The target was the Phage-Barnase-EndoU-ColicinE5/D-RelE like nuclease 3 domain-containing protein from Bacillaceae.

Target sequence: MNFEQIGVINDTVINQLNLTISPTPIFIGKSNIDHMIKEHPEDFNKYGCYLEEIISSPDYVSLHPNNGSIQYIKVFFDEDNEKHVLVAVRATKKGVFFARSLFVMSDLKVKSYTNKGMLKKCVVPKQKTTTE

Starting minibinder sequence: NKKKRGLSSEEEEDEKEADKLFQILARIAAAVQQGKRSGLLRTLENEKSKVKSASPGAYQKFAEYLQTEPNEKMIFDSLMQNPDFREFLKSLQ

Here is the predicted structure of the unmutated complex.
């Protein structure tokens, strides 16, 4: 196939961002991958293999104020440096969601998002850790 | 100045219905990719009434959009390779 399902916009993200959609699949196609490579080749070379992980277990989600992208953000450590890797997911005009961009957020962008309260923590459901 | 007046009420409804048809297409495509035929058949049965109830105008817009929306066309073309999806389409007639 020329595309694949890479995740789901789940109820956790829907509730965190107050979205008005039901859980729905996220796809990625060759043109999306080509765009990611073209726009941020070094970032894609290093973090492209984590696309599914970033969507399935992000540390944060954010709703882009201007274009409505759902931004999945996961923190990685690279040689002791914290890297916030962002995957942007956006619907087509017909409401079908695709992953569109992957890039490392600049320190300035991370600081700006933090100061504006745009980084919404994705709470992983608490595992039972005791027998009681 | 503001833009011209919007689409007619009937035309707006047809566009919304066509958009819903594409969202159904996405759910069917996800079911195909999960690889379990029983899940696909259940998804097709659950969506059948919604697809059948779409207006003729919504079907027309859906067909037109397949010529101009490459992501939706890619999904539809992939589904046309699936025999269960082809049987589903026949069952709508």
């Amino acid at each position: 196939m020329n595309f694949e399902q890479i995740g789901v916009i789940n109820d956790t993200v829907i509730n965190q961002l107050n979205l008005t959609i039901s859980p729905t699949p996220i796809f990625i196609g060759k043109s999306n991958i080509d765009h990611m490579i073209k726009e941020h080749p070094e970032d894609f070379n290093k973090y492209g293999c984590y696309l599914e992980e970033i969507i399935s277990s992000p540390d944060y989600v954010s709703l882009h104020p201007n274009n409505g992208s759902i931004q999945y953000i996961k923190v990685f450590f690279d040689e002791d440096n914290e890297k916030h890797v962002l995957v942007a997911v956006r619907a087509t005009k017909k409401g079908v969601f695709f992953a569109r961009s992957l890039f490392v957020m600049s320190d300035l962008k991370v600081k700006s998002y933090t100061n504006k309260g745009m980084l919404k923590k994705c709470v992983v459901p608490k595992q039972k850790t005791t027998t009681e | 100045n503001k833009k011209k007046r919007g689409l007619s009420s009937e035309e707006e409804e047809d566009e919304k219905e066509a958009d819903k048809l594409f969202q159904i297409l996405a759910r069917i495509a996800a079911a195909v990719q999960q690889g379990k035929r029983s899940g696909l058949l259940r998804t097709l049965e659950n969506e059948k009434s919604k697809v059948k109830s779409a207006s003729p105008g919504a079907y027309q817009k859906f067909a037109e959009y397949l010529q101009t929306e490459p992501n939706e066309k890619m999904i539809f073309d992939s589904l046309m390779q699936n025999p269960d999806f082809r049987e589903f389409l026949k069952s709508l007639q």

All structures and binding effects here are model predictions, and experiments might show otherwise.

## Mutant 1: A63G

The swap A63G, in helix 3 of the binder, made predicted binding much stronger than in the starting design. Neither alanine nor glycine had a steady target contact, although the binder's Gln23 gained a hydrogen bond to the backbone of target Lys94. Any benefit was presumably indirect, and the contacts did not reveal how it arose. This mutant became the incumbent, the design to build on and compare against.

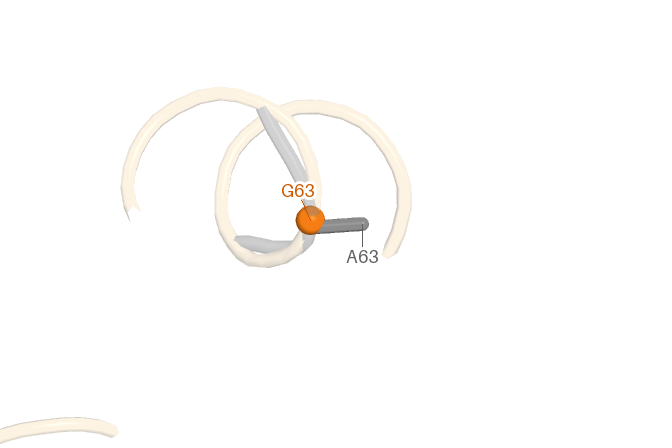
A63G, with the old side chain in gray and the new in orange; target residues, blue in close-ups, are too distant to appear here. These views use one predicted model apiece and draw its polar contacts as dashes; the discussion ignores those that don't recur across predictions.

## Mutant 2: D19E

D19E, in helix 1, was predicted to be very harmful and was dropped. Asp19 had lain against target Lys94 and formed a salt bridge with it. Glu19 kept the contact but lost the bridge, and the binder's Gln23 lost its hydrogen bond. Since the charge was unchanged, the extra methylene probably put the carboxylate out of position.

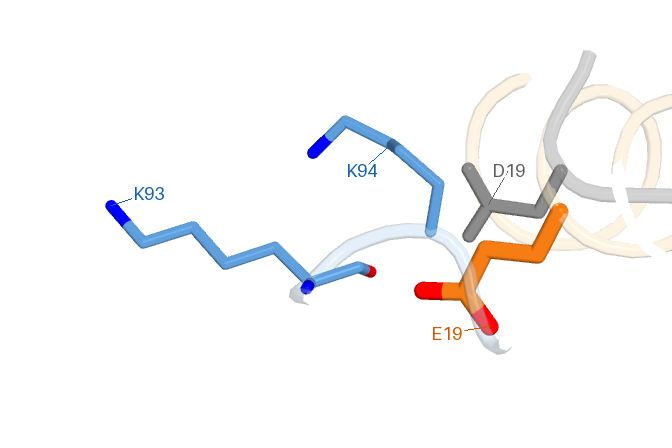
D19E beside target Lys93 and Lys94.

## Mutant 3: P56R

Predicted binding was stronger with P56R, in helix 3. Neither residue touched the target consistently, so the contacts offered no explanation. Replacing proline may have suited the helix, though that remained a guess. The swap joined A63G in the new incumbent.

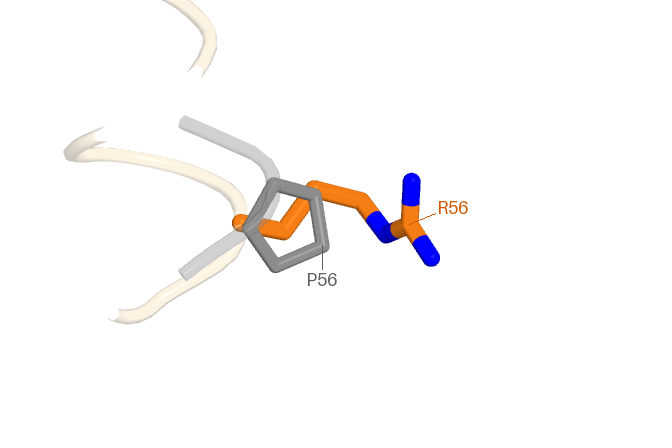
P56R, with no target residue near enough to draw.

## Mutant 4: Y65D

With Y65D, also in helix 3, predicted binding was weaker, and the incumbent stayed. Tyr65 had rested against target Lys94. Asp65 kept that contact and added a salt bridge, and binder Glu69 also met the lysine, but binder Glu15 lost its own bridge to it. The mutant may simply have traded one charge pair for another while giving up an aromatic surface.

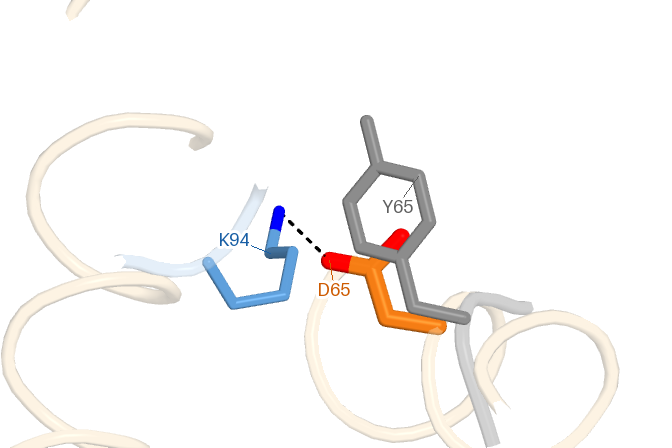
Y65D next to target Lys94.

## Mutant 5: Q33Y

The helix 1 swap Q33Y gave far weaker predicted binding and was set aside. Gln33 had hydrogen-bonded to the backbone of target Phe3 and Gln5 while touching Glu4. Tyrosine touched target Met1, Glu4 and Gln5 but made neither bond. A glutamine amide can both donate and accept hydrogen bonds along a strand, and new contacts from helix 4 apparently could not replace that pairing.

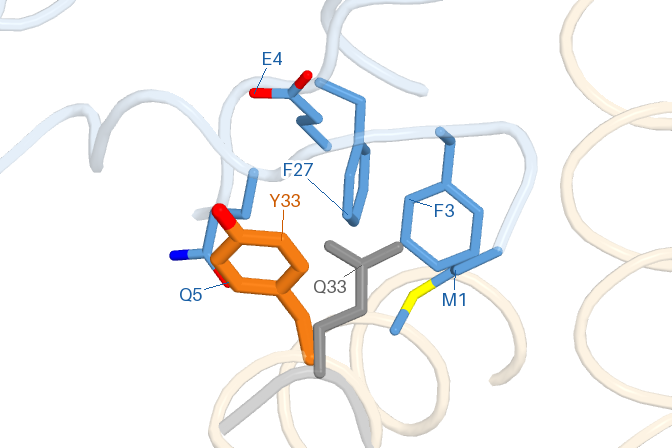
Q33Y among target Met1, Phe3, Glu4, Gln5 and Phe27.

## Mutant 6: F22W

F22W, in helix 1, was predicted to be highly harmful. Phe22 had pressed against target Lys94, whereas the tryptophan mutant could not be placed reliably on the target. The larger ring may not have fitted beside the lysine, but there were no trustworthy contacts to check. Phe22 stayed.

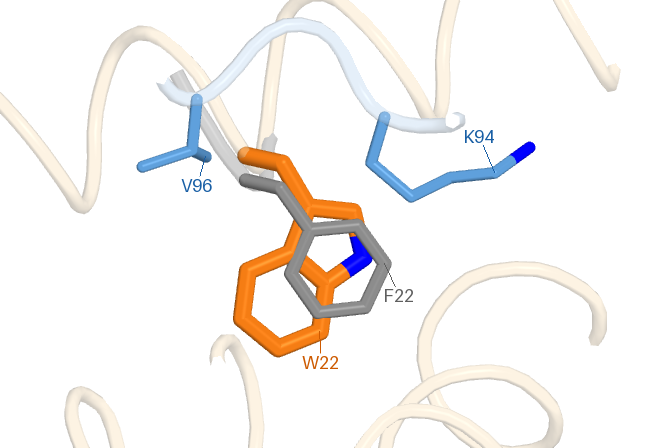
F22W with target Lys94 and Val96.

## Mutant 7: A29Y

Predicted binding became much weaker with A29Y, in helix 1, so alanine was kept. Ala29 had nestled against target Phe3 and Phe27. Tyrosine reached both and added a hydrogen bond to the Phe3 backbone, yet binder Met74 and Ser78 lost touch with target Phe98 and Phe3, respectively, and the Gln23 hydrogen bond disappeared. The added bulk probably pushed neighbouring parts of the interface apart.

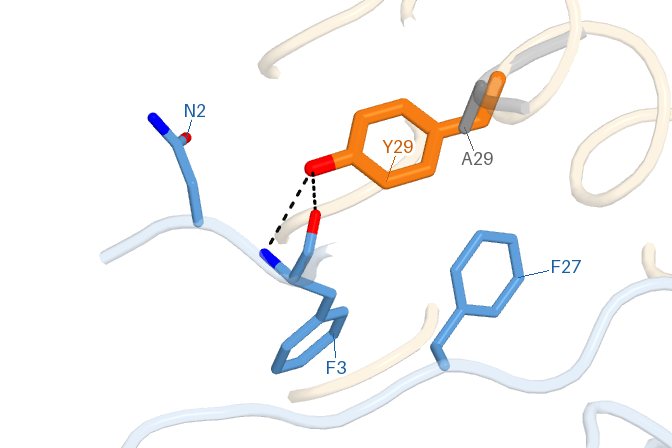
A29Y near target Asn2, Phe3 and Phe27.

## Mutant 8: R27F

R27F, again in helix 1, was predicted to do considerable harm and was discarded. Arg27 had only grazed target Pro25, while phenylalanine settled against Thr24 and Pro25. Meanwhile binder Ala26 lost contact with target Val96, and binder Gln23 lost its hydrogen bond. Accommodating the ring may have shifted the helix away from more useful contacts.

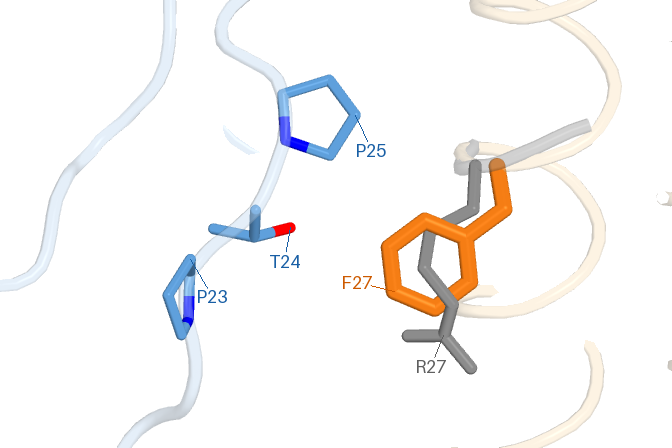
R27F alongside target Pro23, Thr24 and Pro25.

## Mutant 9: E72S

In helix 4, E72S left predicted binding far weaker than the incumbent's. Glu72 had hydrogen-bonded to target Thr92 and leaned on Thr92 and Lys94. Serine merely brushed target Thr92 and Val96, and binder Gln23 lost its hold on Lys94 and Gly95. Serine was likely too short to do glutamate's job, and Glu72 was retained.

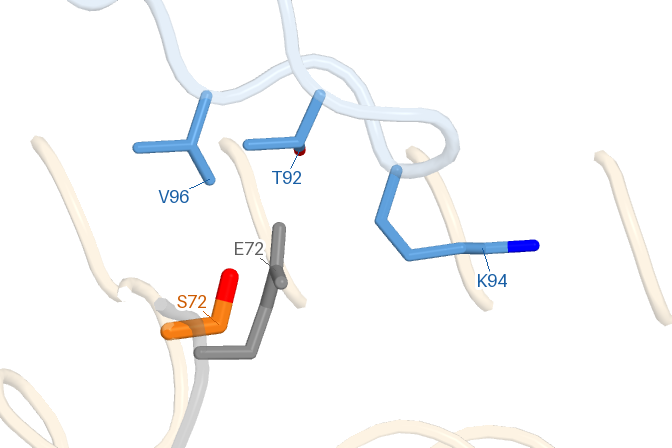
E72S with target Thr92, Lys94 and Val96.

## Mutant 10: M74N

The prediction for M74N, in helix 4, was that it was very harmful. Met74 had lain across target Asn2, Phe3 and Phe98, but with asparagine no dependable binding arrangement emerged. A short polar amide was plausibly a poor substitute for a flexible, greasy chain beside aromatic rings. The incumbent was unchanged.

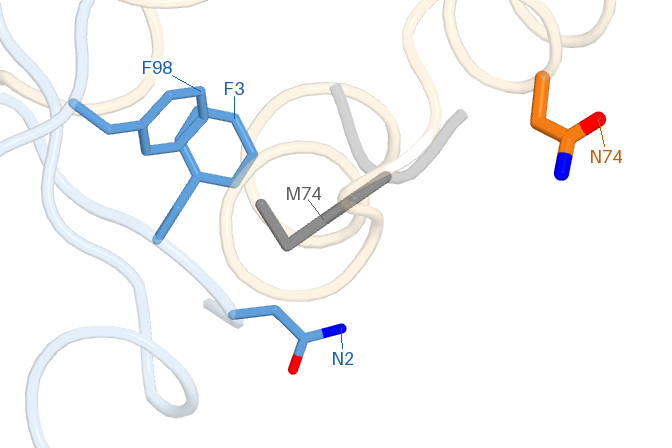
M74N overlaid on the earlier design's pose, with target Asn2, Phe3 and Phe98.

## Mutant 11: E69S

E69S, in the loop before helix 4, made predicted binding much weaker and was not kept. Glu69 had formed a salt bridge with target Lys93 in the starting design but scarcely reached it in the incumbent. Serine had no lasting contact, and at target Lys94 the binder lost both Asp19's packing and Gln23's hydrogen bond. Removing negative charge near the lysines may have mattered, although so faint a contact hardly explained so large an effect.

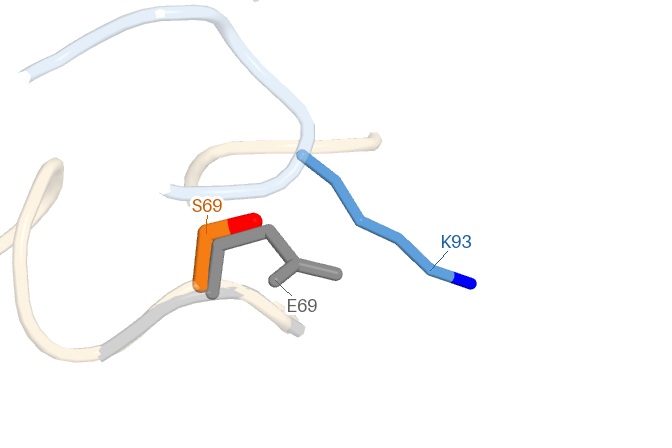
E69S near target Lys93.

## Mutant 12: M74W

Back in helix 4, M74W was predicted to be severely harmful, and methionine stayed. Where Met74 had contacted target Asn2, Phe3 and Phe98, tryptophan left the binder's placement uncertain. Together with M74N, this suggested that the site needed methionine's size and flexibility as well as its nonpolar character.

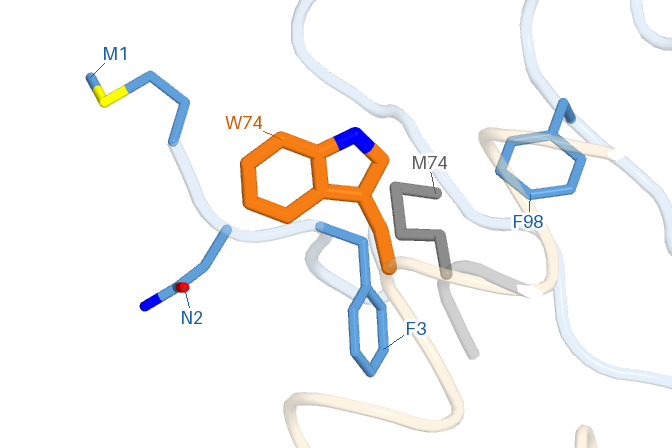
M74W among target Met1, Asn2, Phe3 and Phe98.

## Mutant 13: S78L

Much weaker predicted binding followed S78L, in helix 4. Ser78 had touched target Phe3, and leucine reached Met1 as well. However, binder Ala29 came away from target Phe3 and Phe27, and binder Met74 from Phe98. Leucine seemed to act as a wedge, and the swap was dropped.

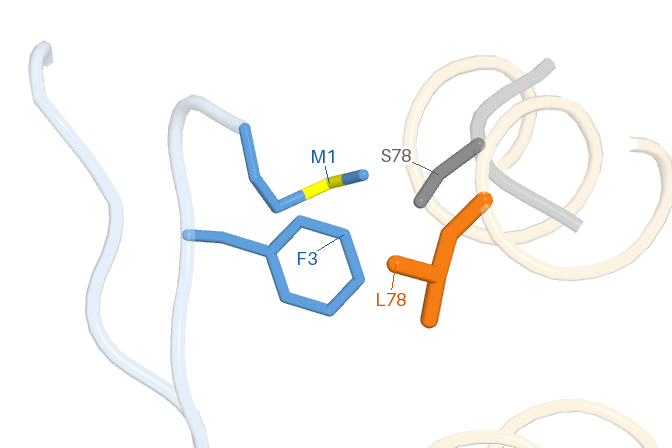
S78L beside target Met1 and Phe3.

## Mutant 14: Q23F

Q23F, in helix 1, was predicted to be strongly harmful and was rejected. Gln23 had hydrogen-bonded to the backbone of target Lys94 and rested on Gly95. Phenylalanine, whose ring cannot make that bond, lay against target Ser22 and Thr24 instead, while binder Asp19 stopped packing against Lys94. The swap probably removed an anchor on that target loop.

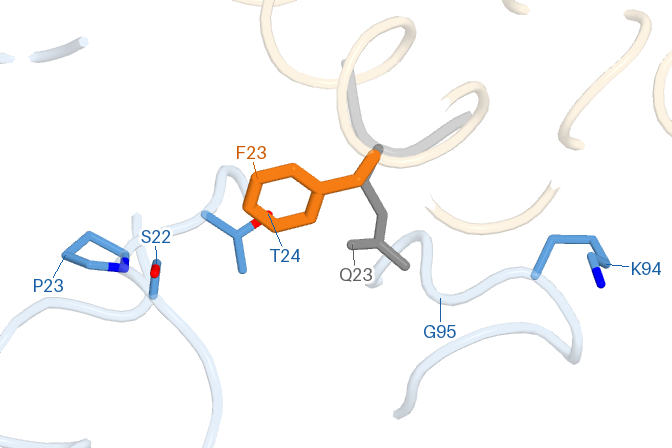
Q23F with target Ser22, Pro23, Thr24, Lys94 and Gly95.

## Mutant 15: A30I

With A30I, in helix 1, predicted binding was far weaker. Ala30 had sat against target Pro25, and the isoleucine mutant yielded no convincing complex. There may have been room for little more than a methyl group, so far as the old contact could indicate. Ala30 remained.

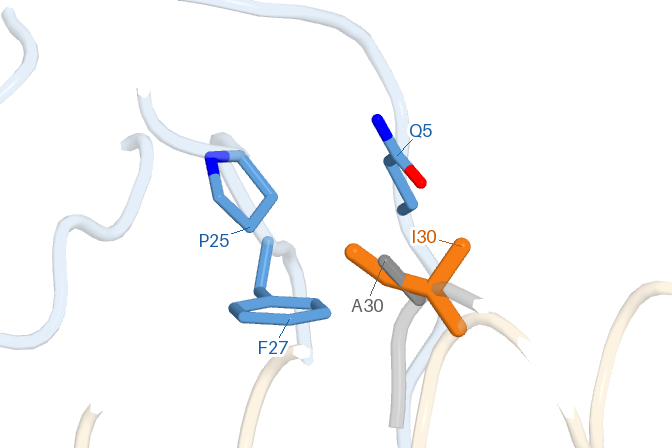
A30I near target Gln5, Pro25 and Phe27.

## Mutant 16: Q33L

The helix 1 swap Q33L was predicted to be very harmful, and the incumbent stood. Leucine touched target Met1, Phe3, Glu4, Gln5 and Phe27 but lacked glutamine's hydrogen bonds to the strand backbone. Binder Asp19 and Gln23 also lost contacts around target Lys94. As with tyrosine, broader packing appeared to be no substitute for the amide.

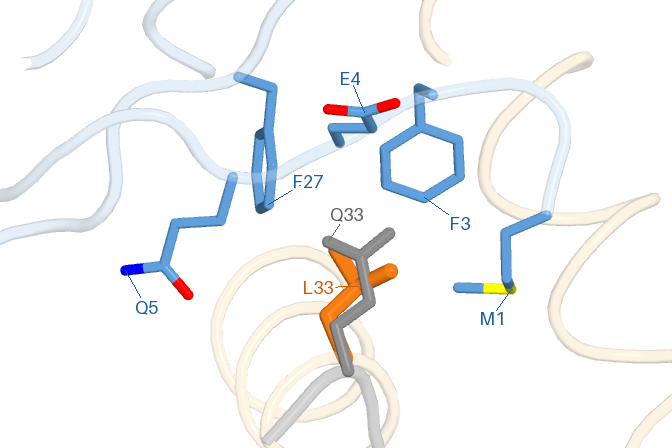
Q33L among target Met1, Phe3, Glu4, Gln5 and Phe27.

## The final design and what the target wants

The best design carried A63G+P56R. Its predicted binding was much stronger than the starting design's, and its interface was modelled with confidence.

Final sequence: NKKKRGLSSEEEEDEKEADKLFQILARIAAAVQQGKRSGLLRTLENEKSKVKSASRGAYQKFGEYLQTEPNEKMIFDSLMQNPDFREFLKSLQ

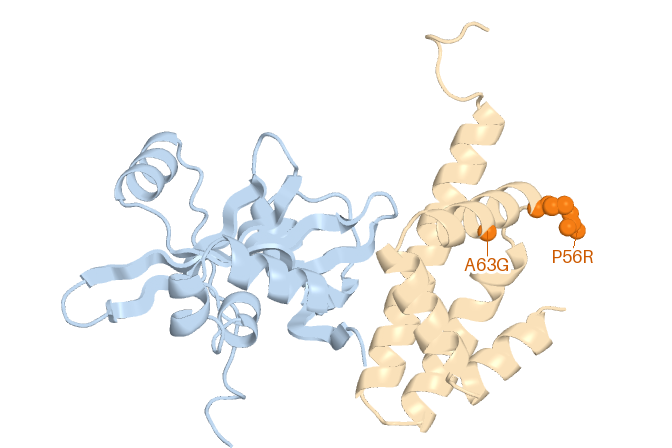
The final complex, with the target in pale blue, the binder in pale orange and the A63G+P56R positions as orange spheres.

The predictions favored a binder that surrounded target Lys94, with acidic Glu15 and Asp19 pairing with its charge, aromatic Phe22 and Tyr65 lying against it, and the Gln23 amide bonding to its backbone. Nearby, they preferred glutamate to serine both at position 72, which bonded to target Thr92, and at position 69.

Along the target's strands, the predictions favored Gln33 for hydrogen bonds to the backbone of Phe3 and Gln5. Small binder residues at 29, 30 and 78 fitted closely against target Phe3, Pro25 and Phe27, while flexible, nonpolar Met74 covered Phe3 and Phe98. Binder Ala26, Gln34, Asn71 and Ile75 also made contacts but were not tested.

The predictions argued against adding bulk at close-fitting positions, trading hydrogen-bonding amides for larger contact surfaces, and assuming that an acid of another length would preserve a salt bridge. Both favorable swaps lay in helix 3 at positions without steady target contact, leaving the identities of the interface residues unchanged.